Interviewer: The target is dynein light chain from Protostomia: MNNSVIKNADMSHQMQKHALAVGIDSVRKYELEKDIADQLKKEFDTRYGPTWHCIVGRNFGSSVTHEPDSFIYFYVEKYAVLLYKSG

The starting design is a 93-residue minibinder: SLRELVAEMYRGYLATLGKSPEARRRAVRYFAYDVVVIILDEMEEPPNVEKMKKRYDELKKEIEELAKGRGEEFKKFLEEVLEKALLVIEKKN

In silico complex, binder last:
């Protein structure tokens, strides 16, 4: 398997695929990592309710507390994407 | 189900009437992602662009059939949704 687009998730399969779809679209649309993250956060706030947080980068560590069924860490091309709901 | 999705799209379309062009674009994007999710849900990893386009063509026909009788303006809204979904699966902007 190529390096799996999804690395770690506590999230329904449908939501995971939604994150992939938005991620793919956002990476193609925006150059800045912050704009990619903003798009993902906003789409998830709209569809699943607030409050989502998103970090996009190439190489980072993270430690977050998240709500059940509301966490995904995945790759799109060269970007690592952390997306989760807290609050 | 696809029938429920088309009903949701119709309600979403109606909710954009009398609002800004940005509201319509958000609704189009919202539902385009739903279409992409359906396609991805039927795919094993890694997704194959050729298979995704084939499934997209089948899904488009079924959505258009389910939307018959709901007016020309809604049909145009659906065309926008489907075009955006295609752009996402082709990885082009």
């Amino acid at each position: 398997m190529n390096n799996s687009v999804i690395k770690n998730a506590d999230m329904s399969h449908q939501m995971q695929k939604h994150a992939l779809a938005v991620g793919i679209d956002s990476v193609r649309k925006y150059e800045l990592e912050k704009d990619i993250a903003d798009q993902l956060k906003k789409e998830f706030d709209t569809r699943y309710g607030p409050t989502w947080h998103c970090i996009v980068g190439r190489n980072f560590g993270s430690s977050v507390t998240h709500e059940p069924d509301s966490f995904i860490y995945f790759y799109v091309e060269k970007y690592a994407v952390l997306l989760y709901k807290s609050g | 189900s696809l029938r429920e999705l088309v009903a949701e799209m119709y309600r979403g379309y109606l909710a954009t009437l009398g609002k800004s062009p940005e509201a319509r674009r958000r609704a189009v994007r919202y539902f385009a992602y739903d279409v992409v999710v359906i396609i991805l849900d039927e795919m094993e990893e890694p997704p194959n662009v050729e298979k995704m386009k084939k499934r997209y063509d089948e899904l488009k026909k079924e959505i258009e059939e389910l939307a018959k009788g709901r007016g020309e303006e809604f049909k145009k809204f659906l065309e926008e949704v489907l075009e955006k979904a295609l752009l996402v699966i082709e990885k082009k902007n």

Where do they meet?

Designer: The binder's second and fourth helices lie against a helical face of the target. There, the target's Ala21 and Val22 form a small nonpolar patch among Lys17, His18, Asp25, Glu43 and Arg47. Every structure and effect I describe is computed, and none is confirmed by experiment.

Interviewer: The first round is R29N/Y33K. Binder Arg29 pairs with target Glu43, while binder Tyr33 covers that patch and hydrogen-bonds to target Asp25. Could these changes weaken the interaction?

Designer: Yes, they likely weaken it greatly, so the starting design stays. The prediction cannot place this variant reliably. Losing both an aromatic ring and a salt bridge is a plausible cause, but their shares can't be separated.

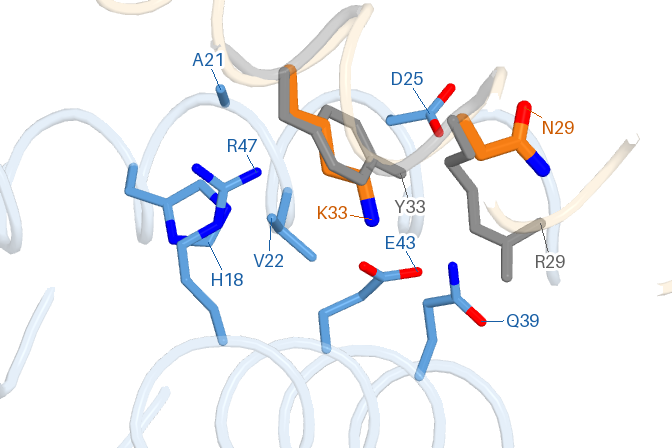
R29N/Y33K is overlaid on the earlier pose, with old side chains gray, new ones orange and target residues, including Ala21, Asp25 and Glu43, blue. In every panel, a dashed line is a polar contact in that particular model; only those that persist from model to model count as bonds in the text.

Interviewer: Binder Lys91, in helix 4, just grazes target Arg28. How would you describe the impact of K91G on binding?

Designer: Negligible, most likely, and it isn't kept. The glycine makes a backbone hydrogen bond to target Arg28. The lysine side chain seems to contribute little in this setting.

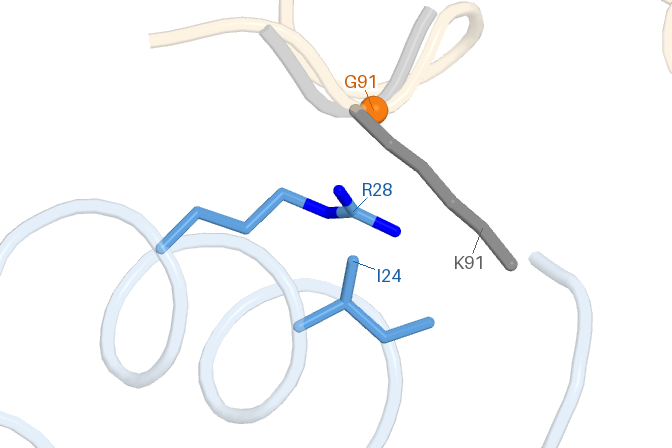
K91G is shown beside target Ile24 and Arg28.

Interviewer: Binder Val37 rests against target Lys17 and His18, and binder Val88 against target Asp25. How does V37P/V88T look for binding?

Designer: Poor; predicted binding deteriorates sharply, and no dependable arrangement emerges. Proline lacks the backbone hydrogen a helix needs and may distort helix 2, though the more polar threonine could contribute.

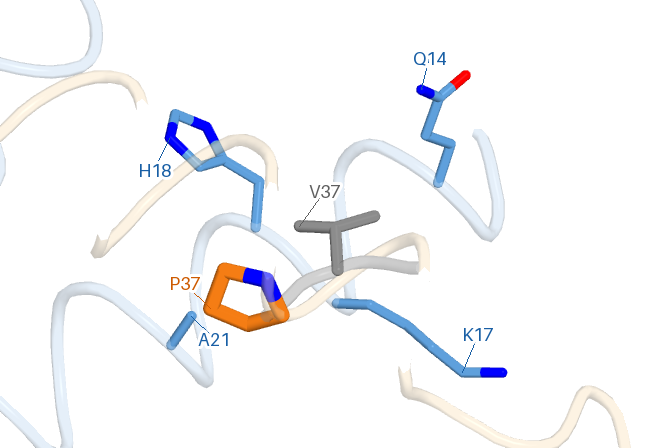
V37P is overlaid on the earlier pose near target Gln14, Lys17, His18 and Ala21.

Interviewer: Could V37P/K91G, replacing that same Val37 and the lysine near target Arg28, weaken the interaction?

Designer: Yes, it likely weakens it severely, again with no trustworthy placement. Since K91G alone makes little difference, proline is the probable cause.

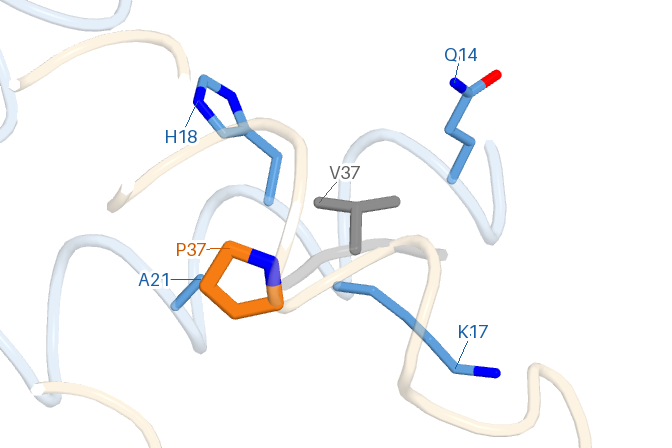
V37P is superimposed on the earlier pose beside target Lys17 and His18.

Interviewer: G12A/K91G pairs that lysine change with one at binder Gly12, in helix 1, which has no consistent target contact. What is the impact?

Designer: Negligible, most likely, so neither is kept. Binder Ala12 stays off the interface, and Gly91 only brushes the target's Ile24 and Arg28. Alanine generally suits helices better than glycine, but no benefit shows here.

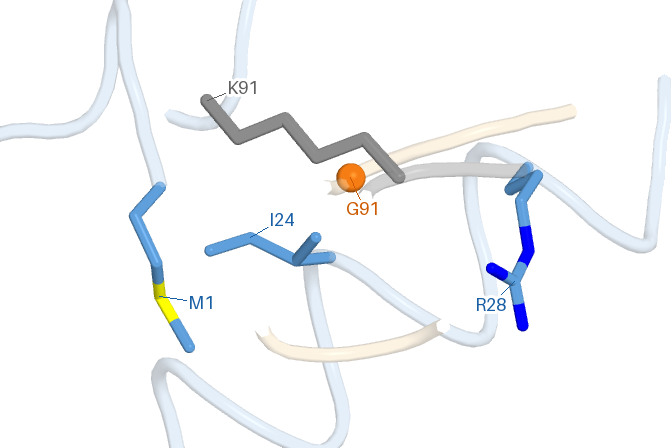
K91G is shown with target Met1, Ile24 and Arg28.

Interviewer: Binder Val37 and Leu40 both lean on target Lys17. How does V37Y/L40E look?

Designer: Poor; binding is expected to fall steeply. Glutamate might seem a natural partner for lysine, but there is no reliable structure to show such a pair. Tyrosine may be too bulky, or glutamate may sacrifice packing along the lysine's nonpolar stem.

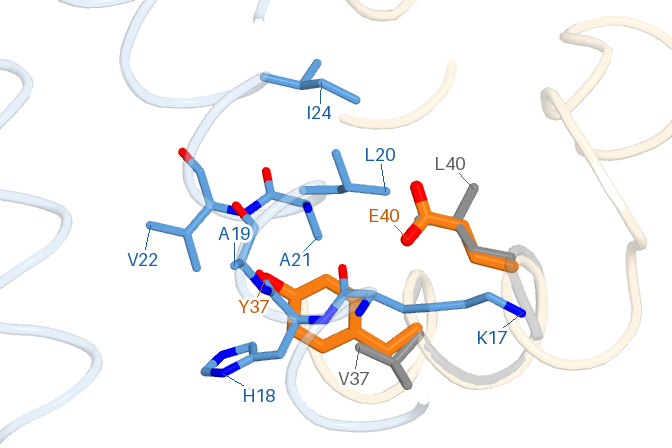
V37Y/L40E is overlaid on the earlier pose near target Lys17, His18, Leu20 and Ala21.

Interviewer: Binder Asp34 forms a salt bridge with target Arg47, while binder Glu45 sits in a loop without a regular partner. Could D34G/E45P weaken the interaction?

Designer: Yes, likely by a lot, so the start remains the best design so far. The binder's position becomes uncertain. Glycine removes the charge and may loosen helix 2, but this round can't exclude an effect of the proline.

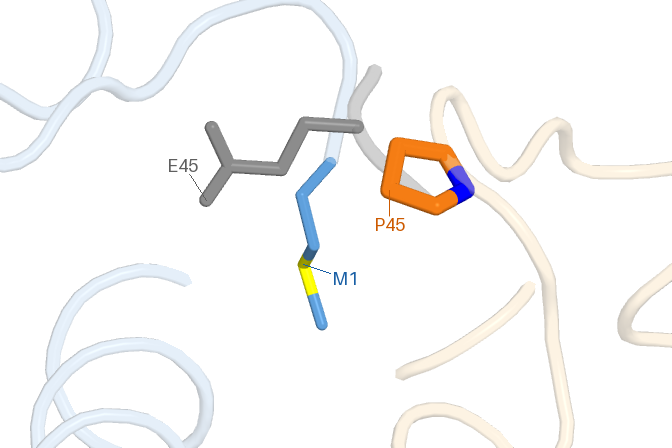
E45P is shown with target Met1.

Interviewer: In helix 4, binder Val88 touches target Asp25, and binder Lys92 scarcely reaches target Arg28. How would you describe the impact of V88I/K92F?

Designer: Strongly positive, most likely, and this becomes the best design so far. Binder Ile88 keeps the contact with Asp25, while Phe92 settles against target Ile24. Binder Lys91 takes over from Lys84 in a salt bridge to target Asp25, and binder Asn93 gains a backbone hydrogen bond to target Arg28. Added hydrophobic packing probably helps, though neither change can claim the credit alone.

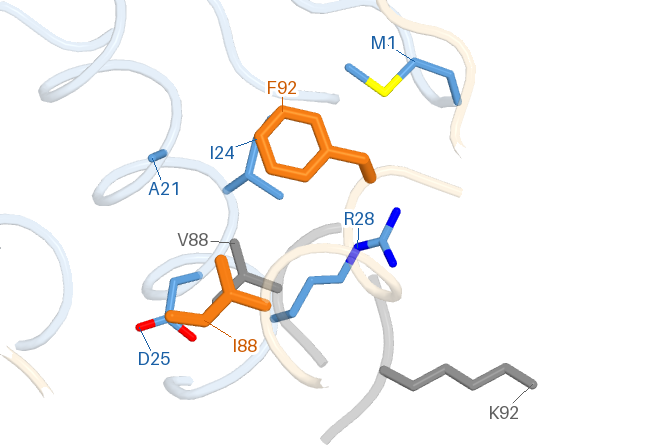
V88I/K92F is shown against target Ala21, Ile24, Asp25 and Arg28.

Interviewer: With binder Ile88 now lying against target Asp25, how does I88K look?

Designer: Poor; modelled binding deteriorates greatly, so isoleucine stays. The lysine does form a salt bridge with Asp25, but binder Tyr33 stops packing against that residue. An exposed charge pair apparently can't replace the fit of a branched nonpolar side chain.

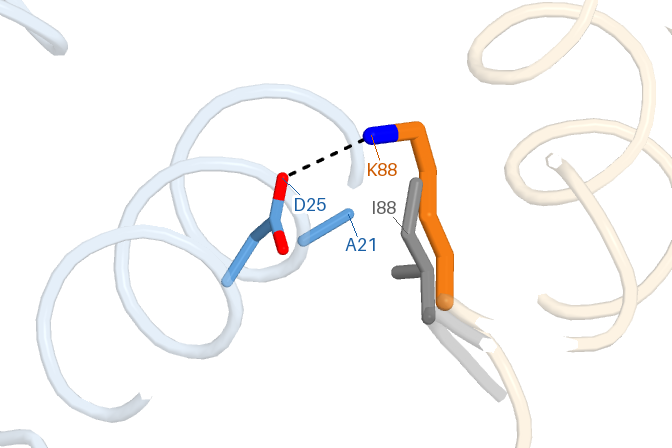
I88K is shown beside target Ala21 and Asp25.

Interviewer: Could L40Q, at the binder leucine resting on target Lys17, weaken the interaction?

Designer: Yes, it likely weakens it drastically, leaving no convincing bound arrangement. Glutamine is fairly close in size but polar, which suggests this position needs nonpolar packing even beside a charged residue.

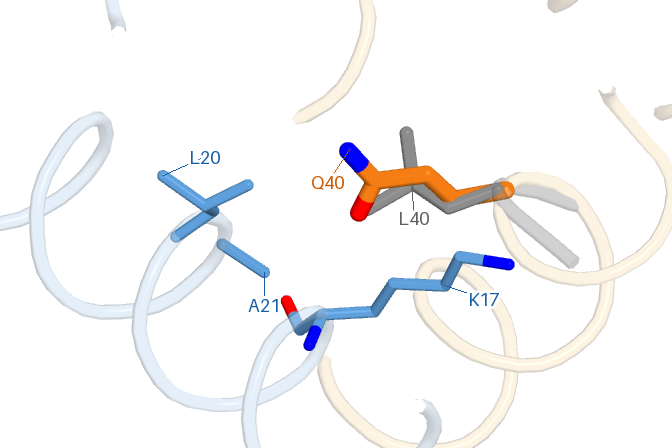
L40Q is overlaid on the earlier pose near target Lys17, Leu20 and Ala21.

Interviewer: What is the impact of D34G alone, at the aspartate paired with target Arg47?

Designer: Very negative, most likely, and the binder can't be placed with confidence. The glycine is therefore damaging without E45P, presumably through the lost salt bridge, a floppier helix or both.

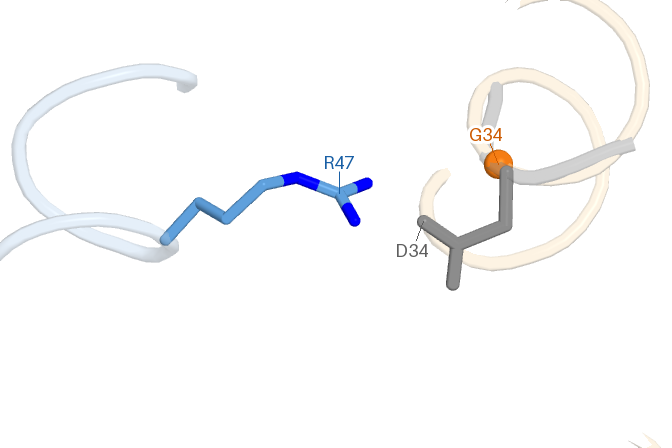
D34G is overlaid on the earlier pose beside target Arg47.

Interviewer: Binder Arg29 pairs with target Glu43 but also sits near the like-charged target Lys29, and binder Phe92 touches target Ile24. How does R29F/F92W look?

Designer: Poor; predicted binding drops sharply, with no settled placement. Losing the salt bridge may outweigh any relief from repulsion, or tryptophan may be too large. Both rounds that replace Arg29 include another change, so its own importance is uncertain.

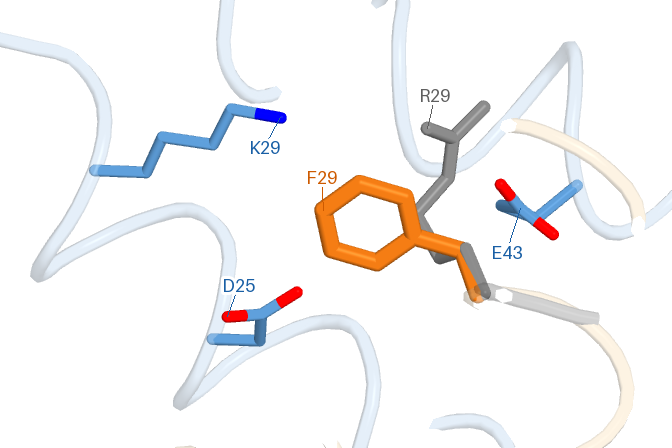
R29F is overlaid on the earlier pose near target Asp25, Lys29 and Glu43.

Interviewer: Binder Val35 in helix 2 and Lys60 in helix 3 make no lasting target contact. Could V35I/K60I weaken the interaction?

Designer: Unlikely; it should stay similar, and the pair isn't carried forward. Neither isoleucine engages the target, which probably explains it. Some contacts shift elsewhere, with binder Lys84 replacing Lys91 as the partner of target Asp25.

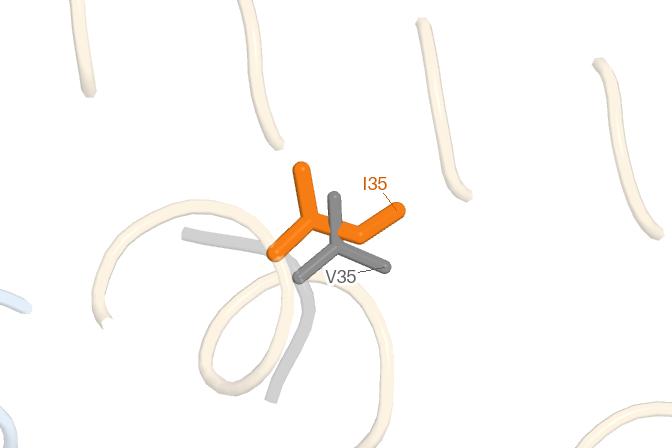
V35I is shown with no target residue close enough to draw.

Interviewer: In the best design so far, binder Lys91 pairs with target Asp25 and meets target Arg28 through packing and a backbone hydrogen bond. How would you describe the impact of K91G here?

Designer: Positive, most likely, and it joins V88I/K92F in the best design so far. The glycine makes a backbone hydrogen bond to target Asn3. Binder Lys84 regains target Asp25 and binder Ile88 reaches target Ala21, although binder Asn93 loses its bond to Arg28. The same change is neutral in the starting design, so perhaps it lets the helix end settle in a way that pays only with the new nonpolar neighbours.

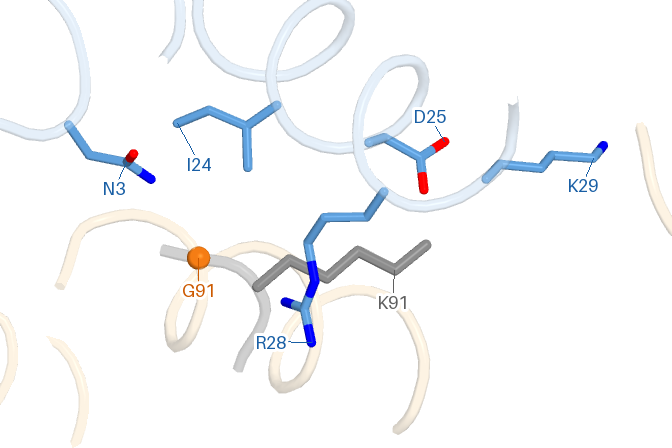
K91G is shown among target Asn3, Ile24, Asp25 and Arg28.

Interviewer: Binder Asp34 still pairs with target Arg47. How does D34T look?

Designer: Poor; computed binding deteriorates, and aspartate stays. Threonine holds Arg47 with a hydrogen bond, and binder Phe92 picks up target Leu20. A neutral hydrogen bond seems only a partial substitute for the charge pair, consistent with glycine's larger loss.

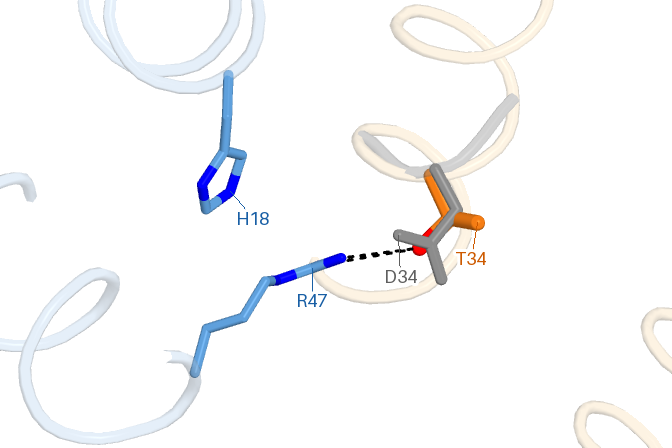
D34T is shown with target His18 and Arg47.

Interviewer: Could D34V/L40H, at the binder's contacts with target Arg47 and Lys17, weaken the interaction?

Designer: Yes, it likely weakens it greatly, and no reliable complex emerges. Valine can't pair with arginine, and histidine is more polar than leucine. Both positions are sensitive to single changes, so either could be responsible.

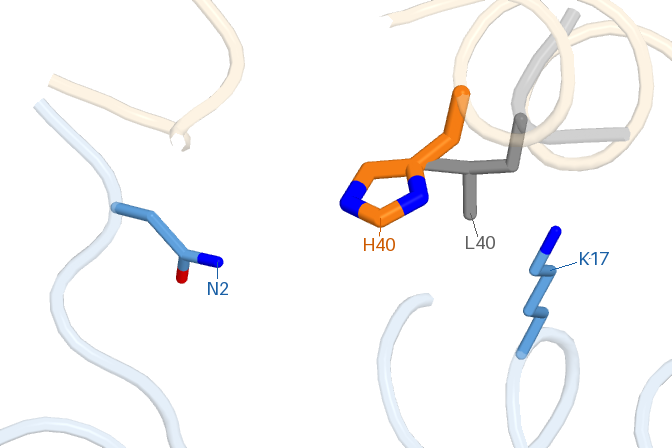
L40H is shown near target Asn2 and Lys17.

Interviewer: Binder Ile88 touches target Ala21 and Asp25, and binder Gly91 has its backbone bond to target Asn3. What is the impact of I88F/G91Q?

Designer: Strongly negative, most likely. Both new residues touch target Asp25, and the glutamine hydrogen-bonds to it and makes a backbone bond to target Arg28. However, binder Tyr33 loses its packing on Asp25 and its bond to target Gln39, and binder Val36 leaves target Ala21. The added bulk may disturb helix 2, though I can't assign that to either change.

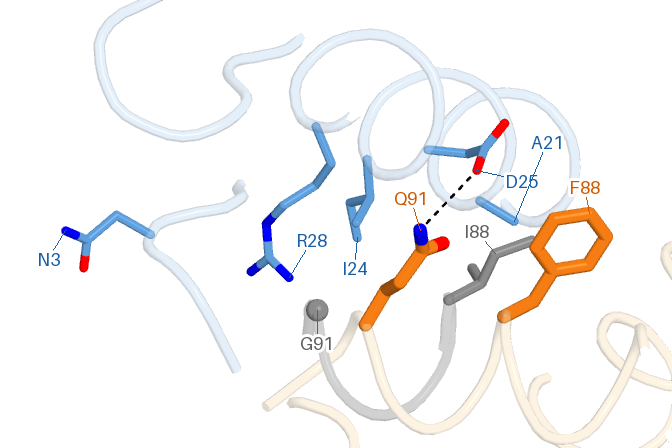
I88F/G91Q is shown with target Asn3, Ala21, Asp25 and Arg28.

Interviewer: Which design ranks best overall?

Designer: The one carrying V88I/K91G/K92F, predicted to bind far better than the start, with a confidently modelled interface: SLRELVAEMYRGYLATLGKSPEARRRAVRYFAYDVVVIILDEMEEPPNVEKMKKRYDELKKEIEELAKGRGEEFKKFLEEVLEKALLIIEGFN

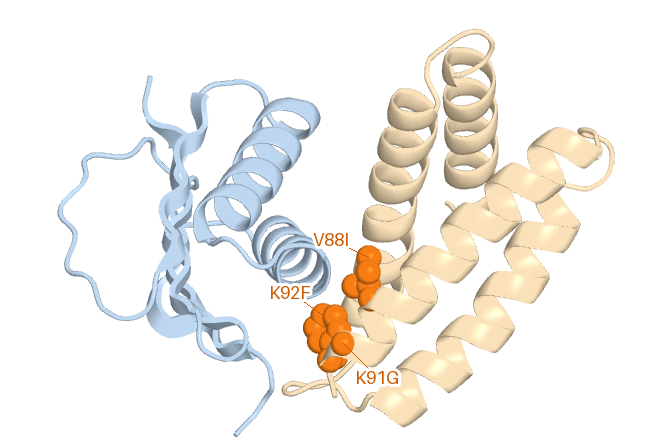
The whole complex is shown with the target pale blue, the binder pale orange and the V88I/K91G/K92F positions as orange spheres.

Interviewer: What does this target want from a binder?

Designer: The predictions favor nonpolar packing flanked by matching charges. On binder helix 2, that means aromatic Tyr33 over the target's Ala21 and Val22, with hydrogen bonds to its Asp25 and Gln39. The binder's aliphatic Val36, Val37 and Leu40 cover the target's Ala21, His18 and Lys17. Around them, binder Asp34 and Tyr30 hold target Arg47, binder Arg29 pairs with target Glu43, and binder Asp41 with target Lys17.

On helix 4, they favor Lys84 for target Asp25, a branched nonpolar Ile88 for target Ala21 and Asp25, Phe92 for target Ile24 and, in that company, glycine at 91. Single changes give the clearest support for an acid at 34, nonpolar side chains at 40 and 88, and that glycine. The predictions argue against proline within helix 2, removing the charge at 34, making 40 polar or trading the packing at 88 for a salt bridge, and, less certainly, against extra bulk at 37, 88 or 92.